Interviewer: The target is a bacterial BolA family transcriptional regulator: MYREPRGSVTRAGVNPEEMQKRIETAIPGASARVEGADRHFSAVVVAPAFEGRTRVEQHQMIYALFREEMASEEVHALALRTCTPAEREKETQNVAGHP

The starting design is a 77-residue minibinder: SSLPTRPPEMTFFLNYPRNRREVEQLLRALENGDAAAFVRLIYRMGFGIPKDARLLRHEVERDGDIVTILAEFEVPV

Folding the sequences together gives this model.
């Protein structure tokens, strides 16, 4: 059986690296780590812009960047976790430092 | 290690038509109060929640084709 060829590819921007770049470009000061395969992605995002916002607001800021890809077949699932820089600093110190 | 629990709160944005079986399984687990089944499904989807996490609370919203599940977890120390 055949598979339909696509003309110009429109999915080229949906992979962990491109998703990371989009998040970091759109949210000032954000640091993102994106993992995923099979159109299932998860992201951990640390940003000073999250201070003073609820978790719902923080996650919606990120989801909004991928609304079109979520409506297409490029992203089927997106799991989000967010942190402030203080939360990330505590996590890093636990890994690196111990008396 | 005394690292914080990996994700105390997560939001899952799921395209329902493209994940129909998985979404239905997740929603059925929540409707049945089967928190362990919910956690196992999330674990198998690779979202970084350990199998022994406890689901503390959840909210489900639907907006067109997107099902959003907000979940707060507790990971045993």
């Amino acid at each position: 059986m055949y598979r339909e060829p696509r003309g110009s590819v429109t999915r080229a921007g949906v992979n962990p690296e491109e998703m990371q770049k989009r998040i970091e470009t759109a949210i000032p000061g954000a640091s993102a780590r994106v993992e995923g395969a099979d159109r299932h992605f998860s992201a951990v995002v640390v940003a000073p812009a999250f201070e003073g916002r609820t978790r719902v607001e923080q996650h919606q800021m990120i989801y909004a960047l991928f609304r079109e890809e979520m409506a297409s077949e490029e992203v089927h699932a997106l799991a989000l976790r967010t942190c402030t820089p203080a939360e990330r600093e505590k996590e890093t110190q636990n890994v690196a430092g111990h008396p | 290690s005394s690292l914080p629990t990996r994700p105390p709160e997560m939001t899952f944005f799921l395209n329902y038509p493209r994940n129909r079986r998985e979404v239905e399984q997740l929603l059925r687990a929540l409707e049945n109060g089967d928190a362990a089944a919910f956690v196992r499904l999330i674990y198998r989807m690779g979202f970084g929640i350990p199998k022994d996490a406890r689901l503390l609370r959840h909210e489900v919203e639907r907006d067109g084709d997107i099902v959003t599940i907000l979940a707060e977890f507790e990971v045993p120390v």

How does it sit on the target?

Designer: All structures and outcomes here are computed predictions, not measurements. The binder's first strand runs along a target strand, with binder Thr11, Phe13 and Asn15 making backbone hydrogen bonds to target Leu80, Leu78 and His76. At one end, binder Glu9 forms a salt bridge with target Arg55. At the other, the binder's first helix meets the target loop carrying Glu73 and His76.

Interviewer: True or false: N15F is predicted to strengthen binding.

Designer: False; predicted binding gets far weaker. Binder Asn15 lies against target His76, pairs with its backbone and hydrogen-bonds to the backbone of Met70. Phenylalanine only rests against Met70, which suggests that the ring disrupts the end of the strand pairing.

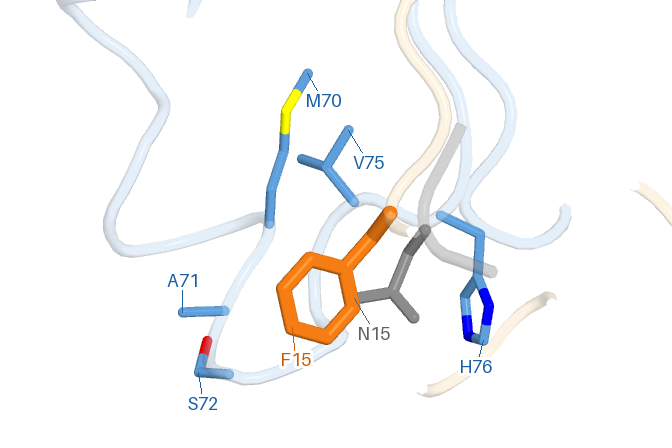
N15F, with the old side chain in gray, the new one in orange, and target residues including Met70 and His76 in blue. Here and below, any dashes link polar atoms that lie close in one sampled model; the description keeps to bonds found in a majority of the models.

Interviewer: Is the modelled effect of R18V on affinity enhancing, neutral or detrimental?

Designer: Strongly detrimental. Arg18, in the binder's first helix, lies against target Glu73 and His76. With valine, the binder cannot be placed reliably. A short, branched side chain may lack the reach, and it generally suits helices poorly.

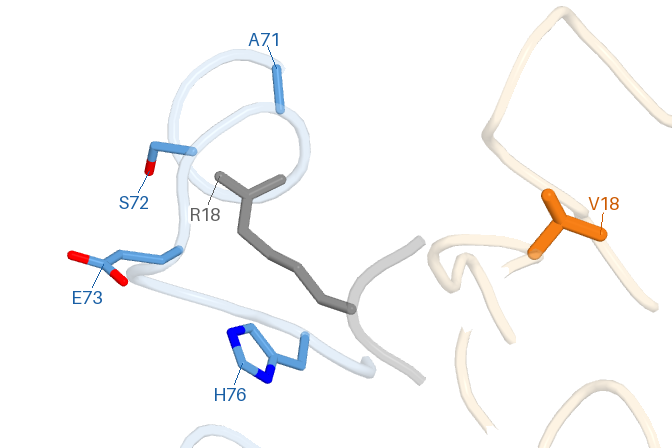
R18V, laid onto the earlier design's pose, with target Glu73 and His76.

Interviewer: Is F13Y/P17R expected to bind more tightly or more loosely than the running best?

Designer: More tightly, and it becomes the running best. On the binder strand, Tyr13 keeps phenylalanine's contacts with target Tyr63, Leu78 and Leu80 but leaves His59, while binder Met10 comes off target Ala79. In the binder helix, Pro17 has no lasting contact, whereas Arg17 forms a salt bridge with target Glu73. That charge pair is a plausible reason, but this round cannot separate the edits.

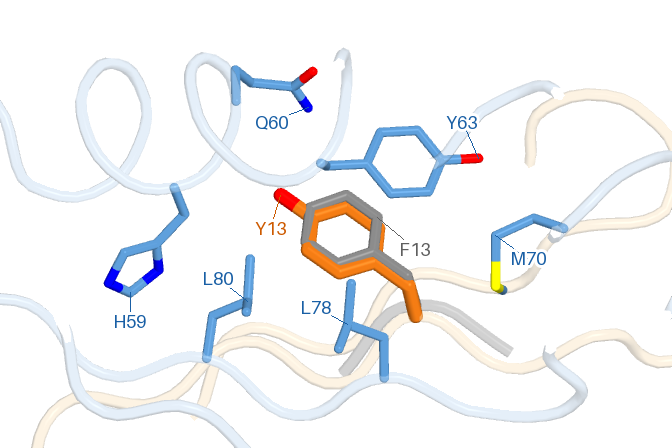
F13Y, with target His59, Tyr63, Leu78 and Leu80.

Interviewer: With N19Q/L70F, is predicted binding increased, decreased or unchanged?

Designer: Essentially unchanged, so neither edit stays. In the binder helix, Gln19 keeps asparagine's hydrogen bond to target His40 but trades the bond to the His76 backbone for packing. On the binder's third strand, Leu70 only grazes target Val56, while Phe70 rests on Arg55. The rearrangement brings no evident net benefit.

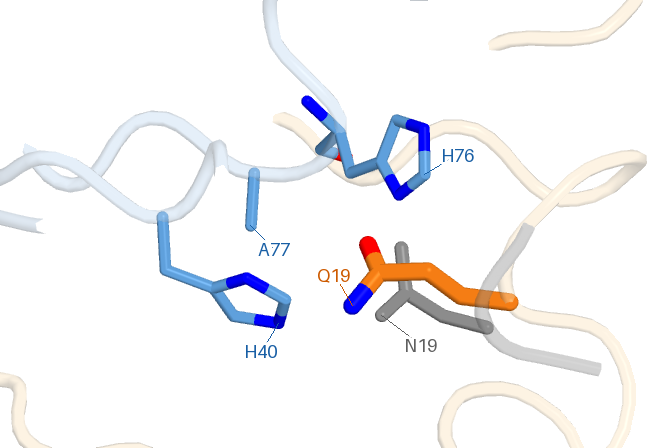
N19Q, with target His40, His76 and Ala77.

Interviewer: Could I66Y give the binder a tighter hold?

Designer: No, the predicted hold is far looser. Ile66, on the binder's third strand, touches target Met70, and tyrosine reaches both Met70 and Tyr63. The added contact does not explain the loss; the large, polar-tipped ring may fit poorly against this target helix.

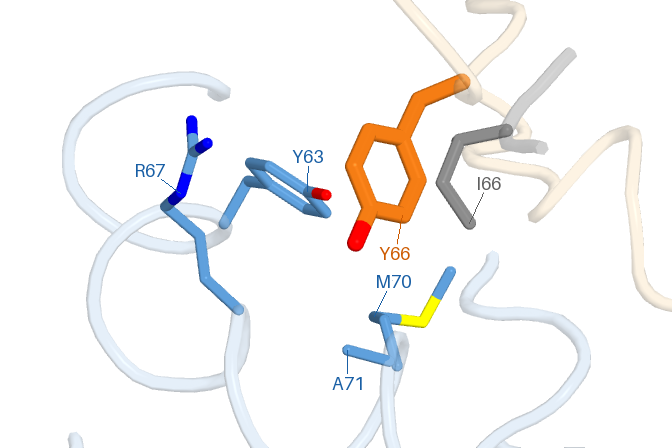
I66Y, with target Tyr63, Arg67 and Met70.

Interviewer: Is the interaction likely to be reinforced by D63S?

Designer: No, it is predicted to stay much as it is. Neither aspartate nor serine holds a target contact from this spot on the binder's second strand. Binder Met10 regains target Ala79, but the edit is not kept.

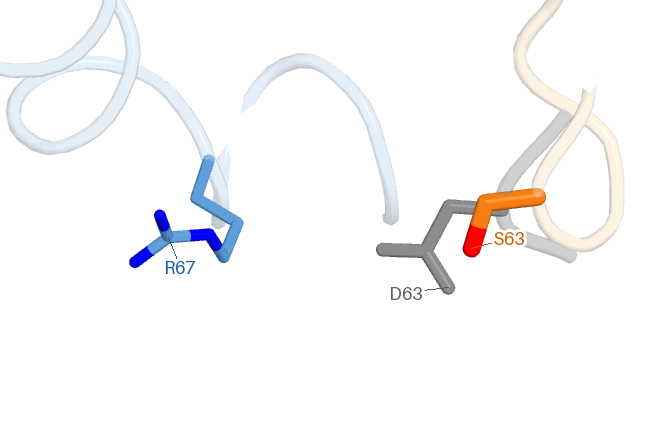
D63S, with target Arg67.

Interviewer: True or false: N15P strengthens predicted binding.

Designer: False; it gets far weaker. Proline touches target Met70 and His76 but loses both of asparagine's hydrogen bonds. It has no backbone NH to donate, which probably spoils the strand pairing. Nearby, binder Arg18 leaves target His76 and binder Asn19 loses its bond to target His40. New packing by binder Tyr13, Asn19 and Met45 does not compensate.

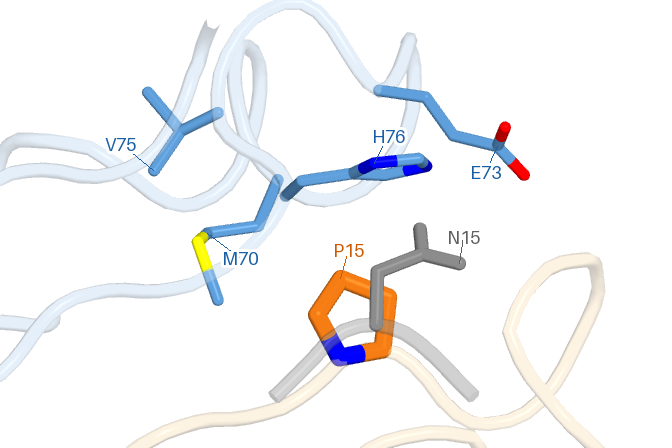
N15P, with target Met70, Glu73 and His76.

Interviewer: How would you classify I66L for modelled affinity: enhancing, neutral or detrimental?

Designer: Enhancing, and it joins the running best. The side chain's contact moves from target Met70 to Tyr63. Binder Met10 returns to target Ala79, and binder Asn15 gives up its bond to the target's Met70 backbone. Since tyrosine also reaches Tyr63, leucine's advantage probably lies in its size and shape.

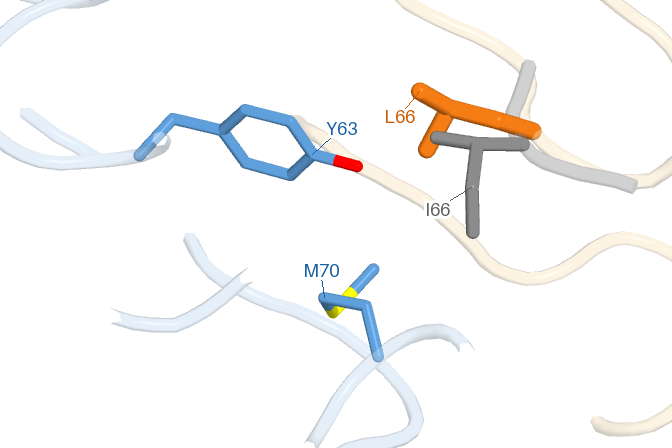
I66L, with target Tyr63 and Met70.

Interviewer: Should the R18K variant bind more tightly or more loosely?

Designer: Neither; it is predicted to bind about as well, so arginine stays. Both side chains lie along target Glu73 and His76 and form a salt bridge with Glu73, so either long, positive residue seems to serve. Binder Arg6 loses a salt bridge with target Glu87, and binder Leu66 leaves target Tyr63, at no apparent cost.

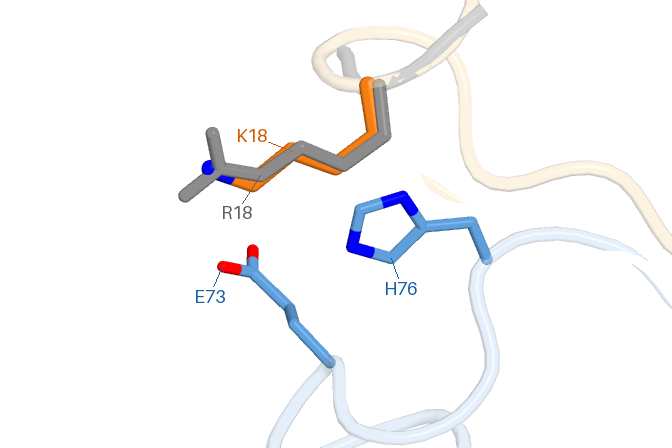
R18K, with target Glu73 and His76.

Interviewer: Does L3F/Y13F leave computed binding increased, decreased or unchanged?

Designer: Decreased. In a binder loop, Leu3 just brushes target Asn94, whereas Phe3 settles against Arg33 and Val44. Binder Phe13 keeps tyrosine's contacts and regains target His59, while binder Arg6 loses target Glu87. The contacts offer no clear explanation, and either edit could be responsible.

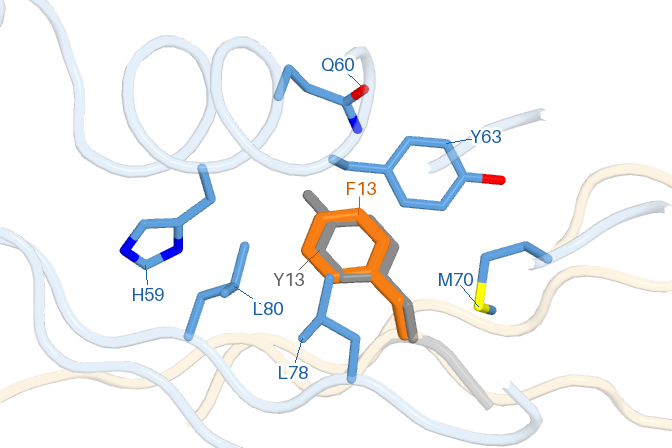
Y13F, with target His59, Tyr63, Leu78 and Leu80.

Interviewer: Could L3M/L14I tighten the hold on the target?

Designer: No, the modelled hold stays similar, and neither edit is carried forward. Binder Met3 skims target Asn94 and binder Ile14, on the first strand, covers target Ala77, much as the leucines do. Binder Asn15 gains a hydrogen bond to target Glu73, while binder Met10 loses target Ala79. These conservative swaps appear tolerated together.

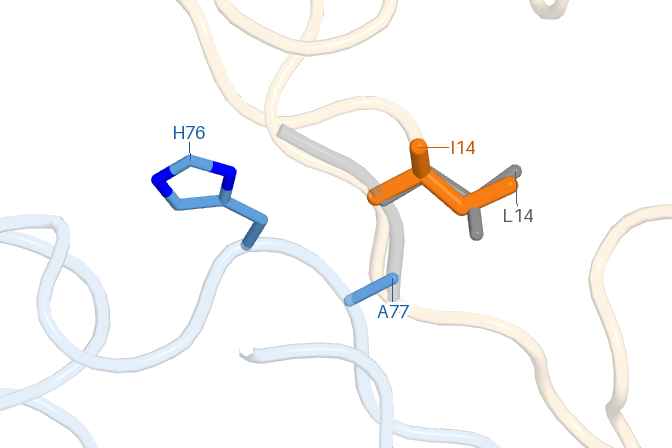
L14I, with target His76 and Ala77.

Interviewer: Is R18Y likely to reinforce the interaction?

Designer: No, it is predicted to undermine it. Tyrosine lies against target Ser72, Glu73 and His76 but cannot replace arginine's salt bridge to Glu73. Among other shifts, binder Arg17 loses its bridge to the same residue. Packing alone seems a poor substitute for positive charge beside this loop.

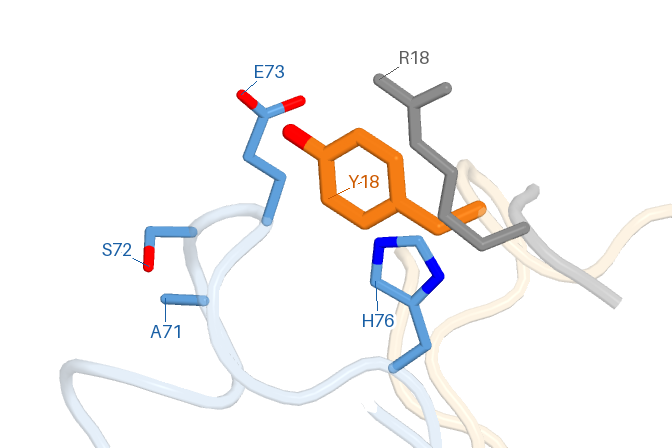
R18Y, with target Ser72, Glu73 and His76.

Interviewer: True or false: R17Y is expected to strengthen binding.

Designer: False; predicted binding is far weaker. The edit removes a salt bridge with target Glu73, and the variant has no dependable placement from which to read contacts. The starting design docks with an uncharged proline here, so the ring's bulk may matter as well as the lost charge.

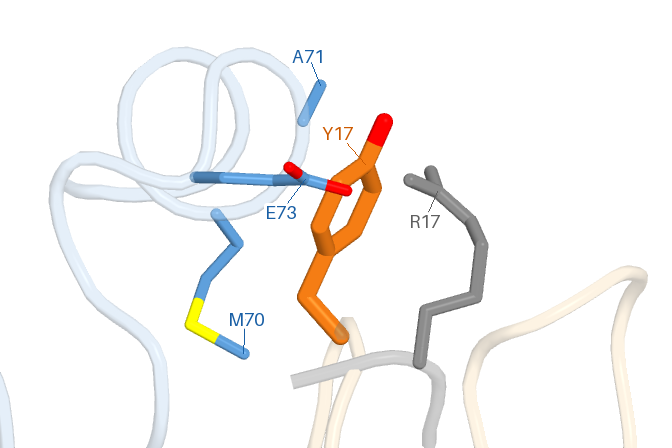
R17Y, laid onto the earlier design's pose, with target Met70, Ala71 and Glu73.

Interviewer: Is N15Y enhancing, neutral or detrimental for predicted affinity?

Designer: Severely detrimental. Binder Asn15 nestles against target His76 and pairs with its backbone; with tyrosine, where the binder sits becomes uncertain. Taken with phenylalanine and proline, this suggests a need for a small polar residue with a free backbone NH.

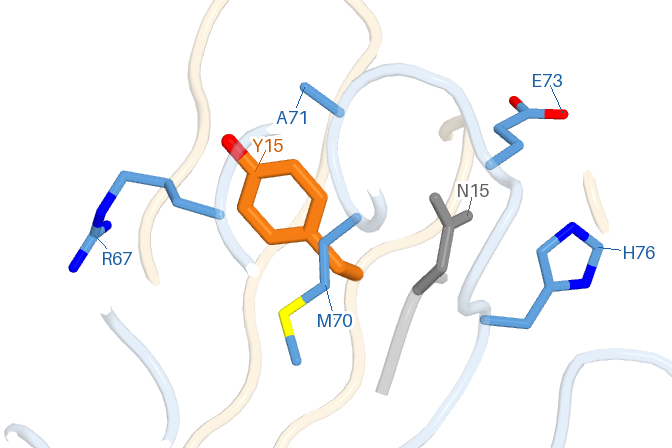
N15Y, with target Met70, Glu73 and His76.

Interviewer: Would L14F bind more tightly or more loosely than the running best?

Designer: More loosely, by the prediction. Phenylalanine sits on target Ala77 just as leucine does, and binder Arg6 loses target Glu87, as it also does harmlessly with R18K. The contacts leave the drop unexplained, though the site may prefer a smaller, aliphatic side chain.

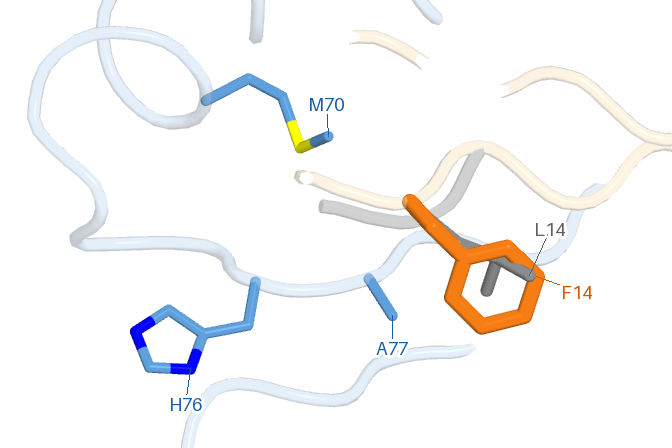
L14F, with target Met70, His76 and Ala77.

Interviewer: Classify modelled binding with Y13D/R18A: increased, decreased or unchanged?

Designer: Greatly decreased. Binder Asp13 keeps the backbone bond to target Leu78 but loses the ring's packing against Tyr63 and Leu80. Binder Ala18 still touches target Glu73 and His76, without the salt bridge. Binder Asn15 regains its bond to target Met70. Both losses could plausibly hurt, and their shares cannot be separated.

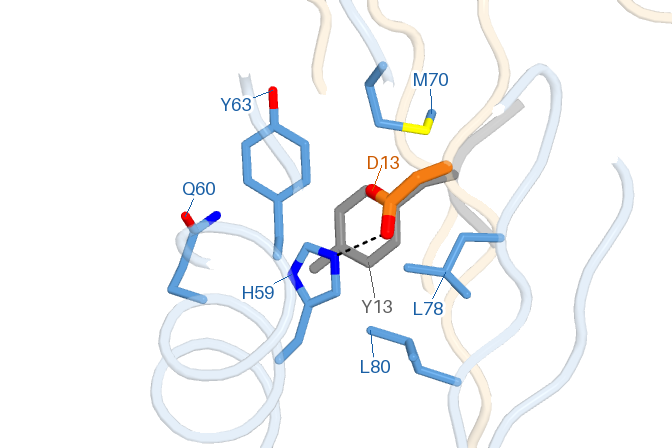
Y13D, with target Tyr63, Leu78 and Leu80.

Interviewer: Could T5A give a tighter hold?

Designer: No, the computed hold is far looser. Thr5, early in the binder's first strand, only grazes target Asn94, and alanine has no lasting contact. Binder Arg6 loses target Glu87, and binder Asn15 regains its bond to target Met70. These shifts do not account for so large a drop. Threonine's greater preference for strands may be involved.

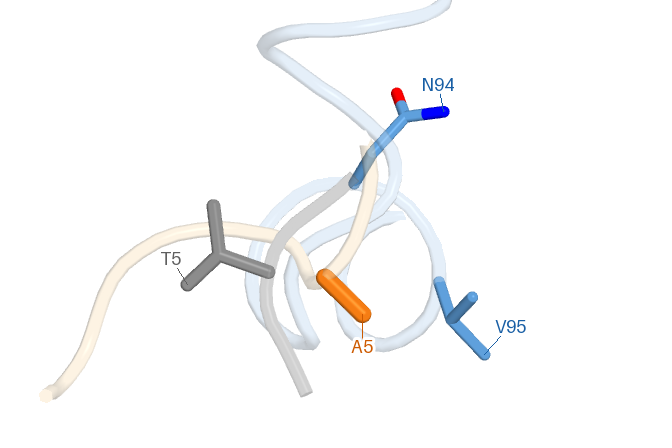
T5A, with target Asn94 and Val95.

Interviewer: Is the interaction likely to be reinforced by P8V?

Designer: Yes, it is predicted to be reinforced, and this becomes the running best. On the binder's first strand, valine rests against target Arg81 as proline does. Binder Met10 adds contacts with target Leu80 and Arg81, and binder Asn15 hydrogen-bonds to target Glu73. Binder Arg6 loses its bridge to target Glu87 but also leaves the like charge of Arg55. Valine favors strands, so it may help this one settle against the target.

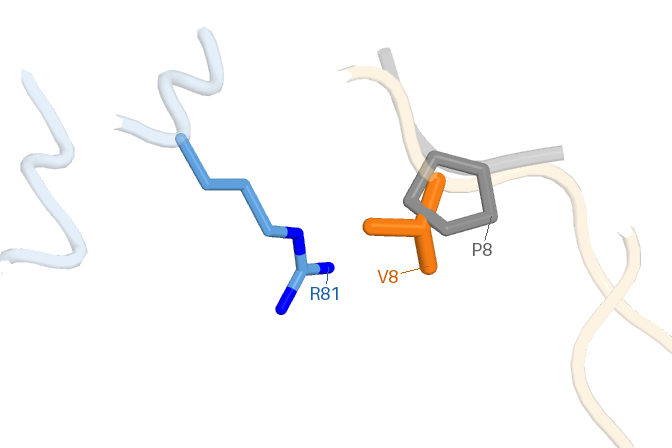
P8V, with target Arg81.

Interviewer: Which design is best overall?

Designer: The one carrying P8V/F13Y/P17R/I66L. Its interface is confidently modelled, and its predicted binding is far better than the starting design's. Its sequence is: SSLPTRPVEMTFYLNYRRNRREVEQLLRALENGDAAAFVRLIYRMGFGIPKDARLLRHEVERDGDLVTILAEFEVPV

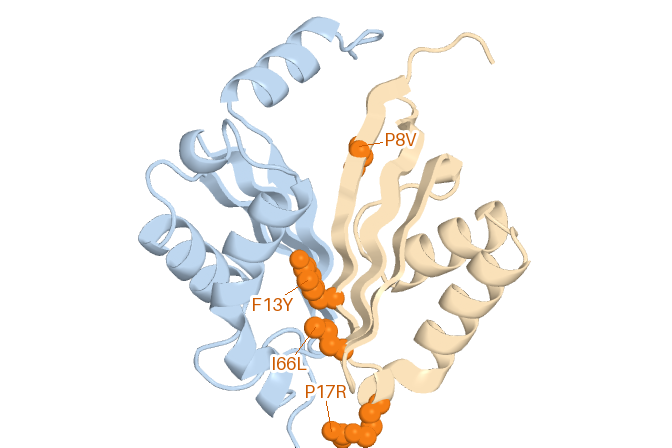
The whole final complex, with the target in pale blue, the binder in pale orange, and side chains that differ from the start as orange spheres.

Interviewer: What does this target want from a binder?

Designer: The predictions favor a strand paired with target His76, Leu78 and Leu80. Along that binder strand, they favor valine at 8, an aromatic ring at 13 against target Tyr63 and Leu80, an aliphatic residue at 14 over target Ala77, and asparagine at 15. Binder Glu9, Thr11 and Phe47 also contact target Arg55, His59 and Ala79 respectively, though no edit tests them. Beside the strand, the predictions favor long, positive side chains at binder 17 and 18 facing target Glu73, and leucine at binder 66 against target Tyr63.

They argue against aromatic rings at binder 14, 15, 17, 18 and 66, proline at 15, and short, uncharged residues at 18. They also favor keeping binder Thr5, however little it touches the target.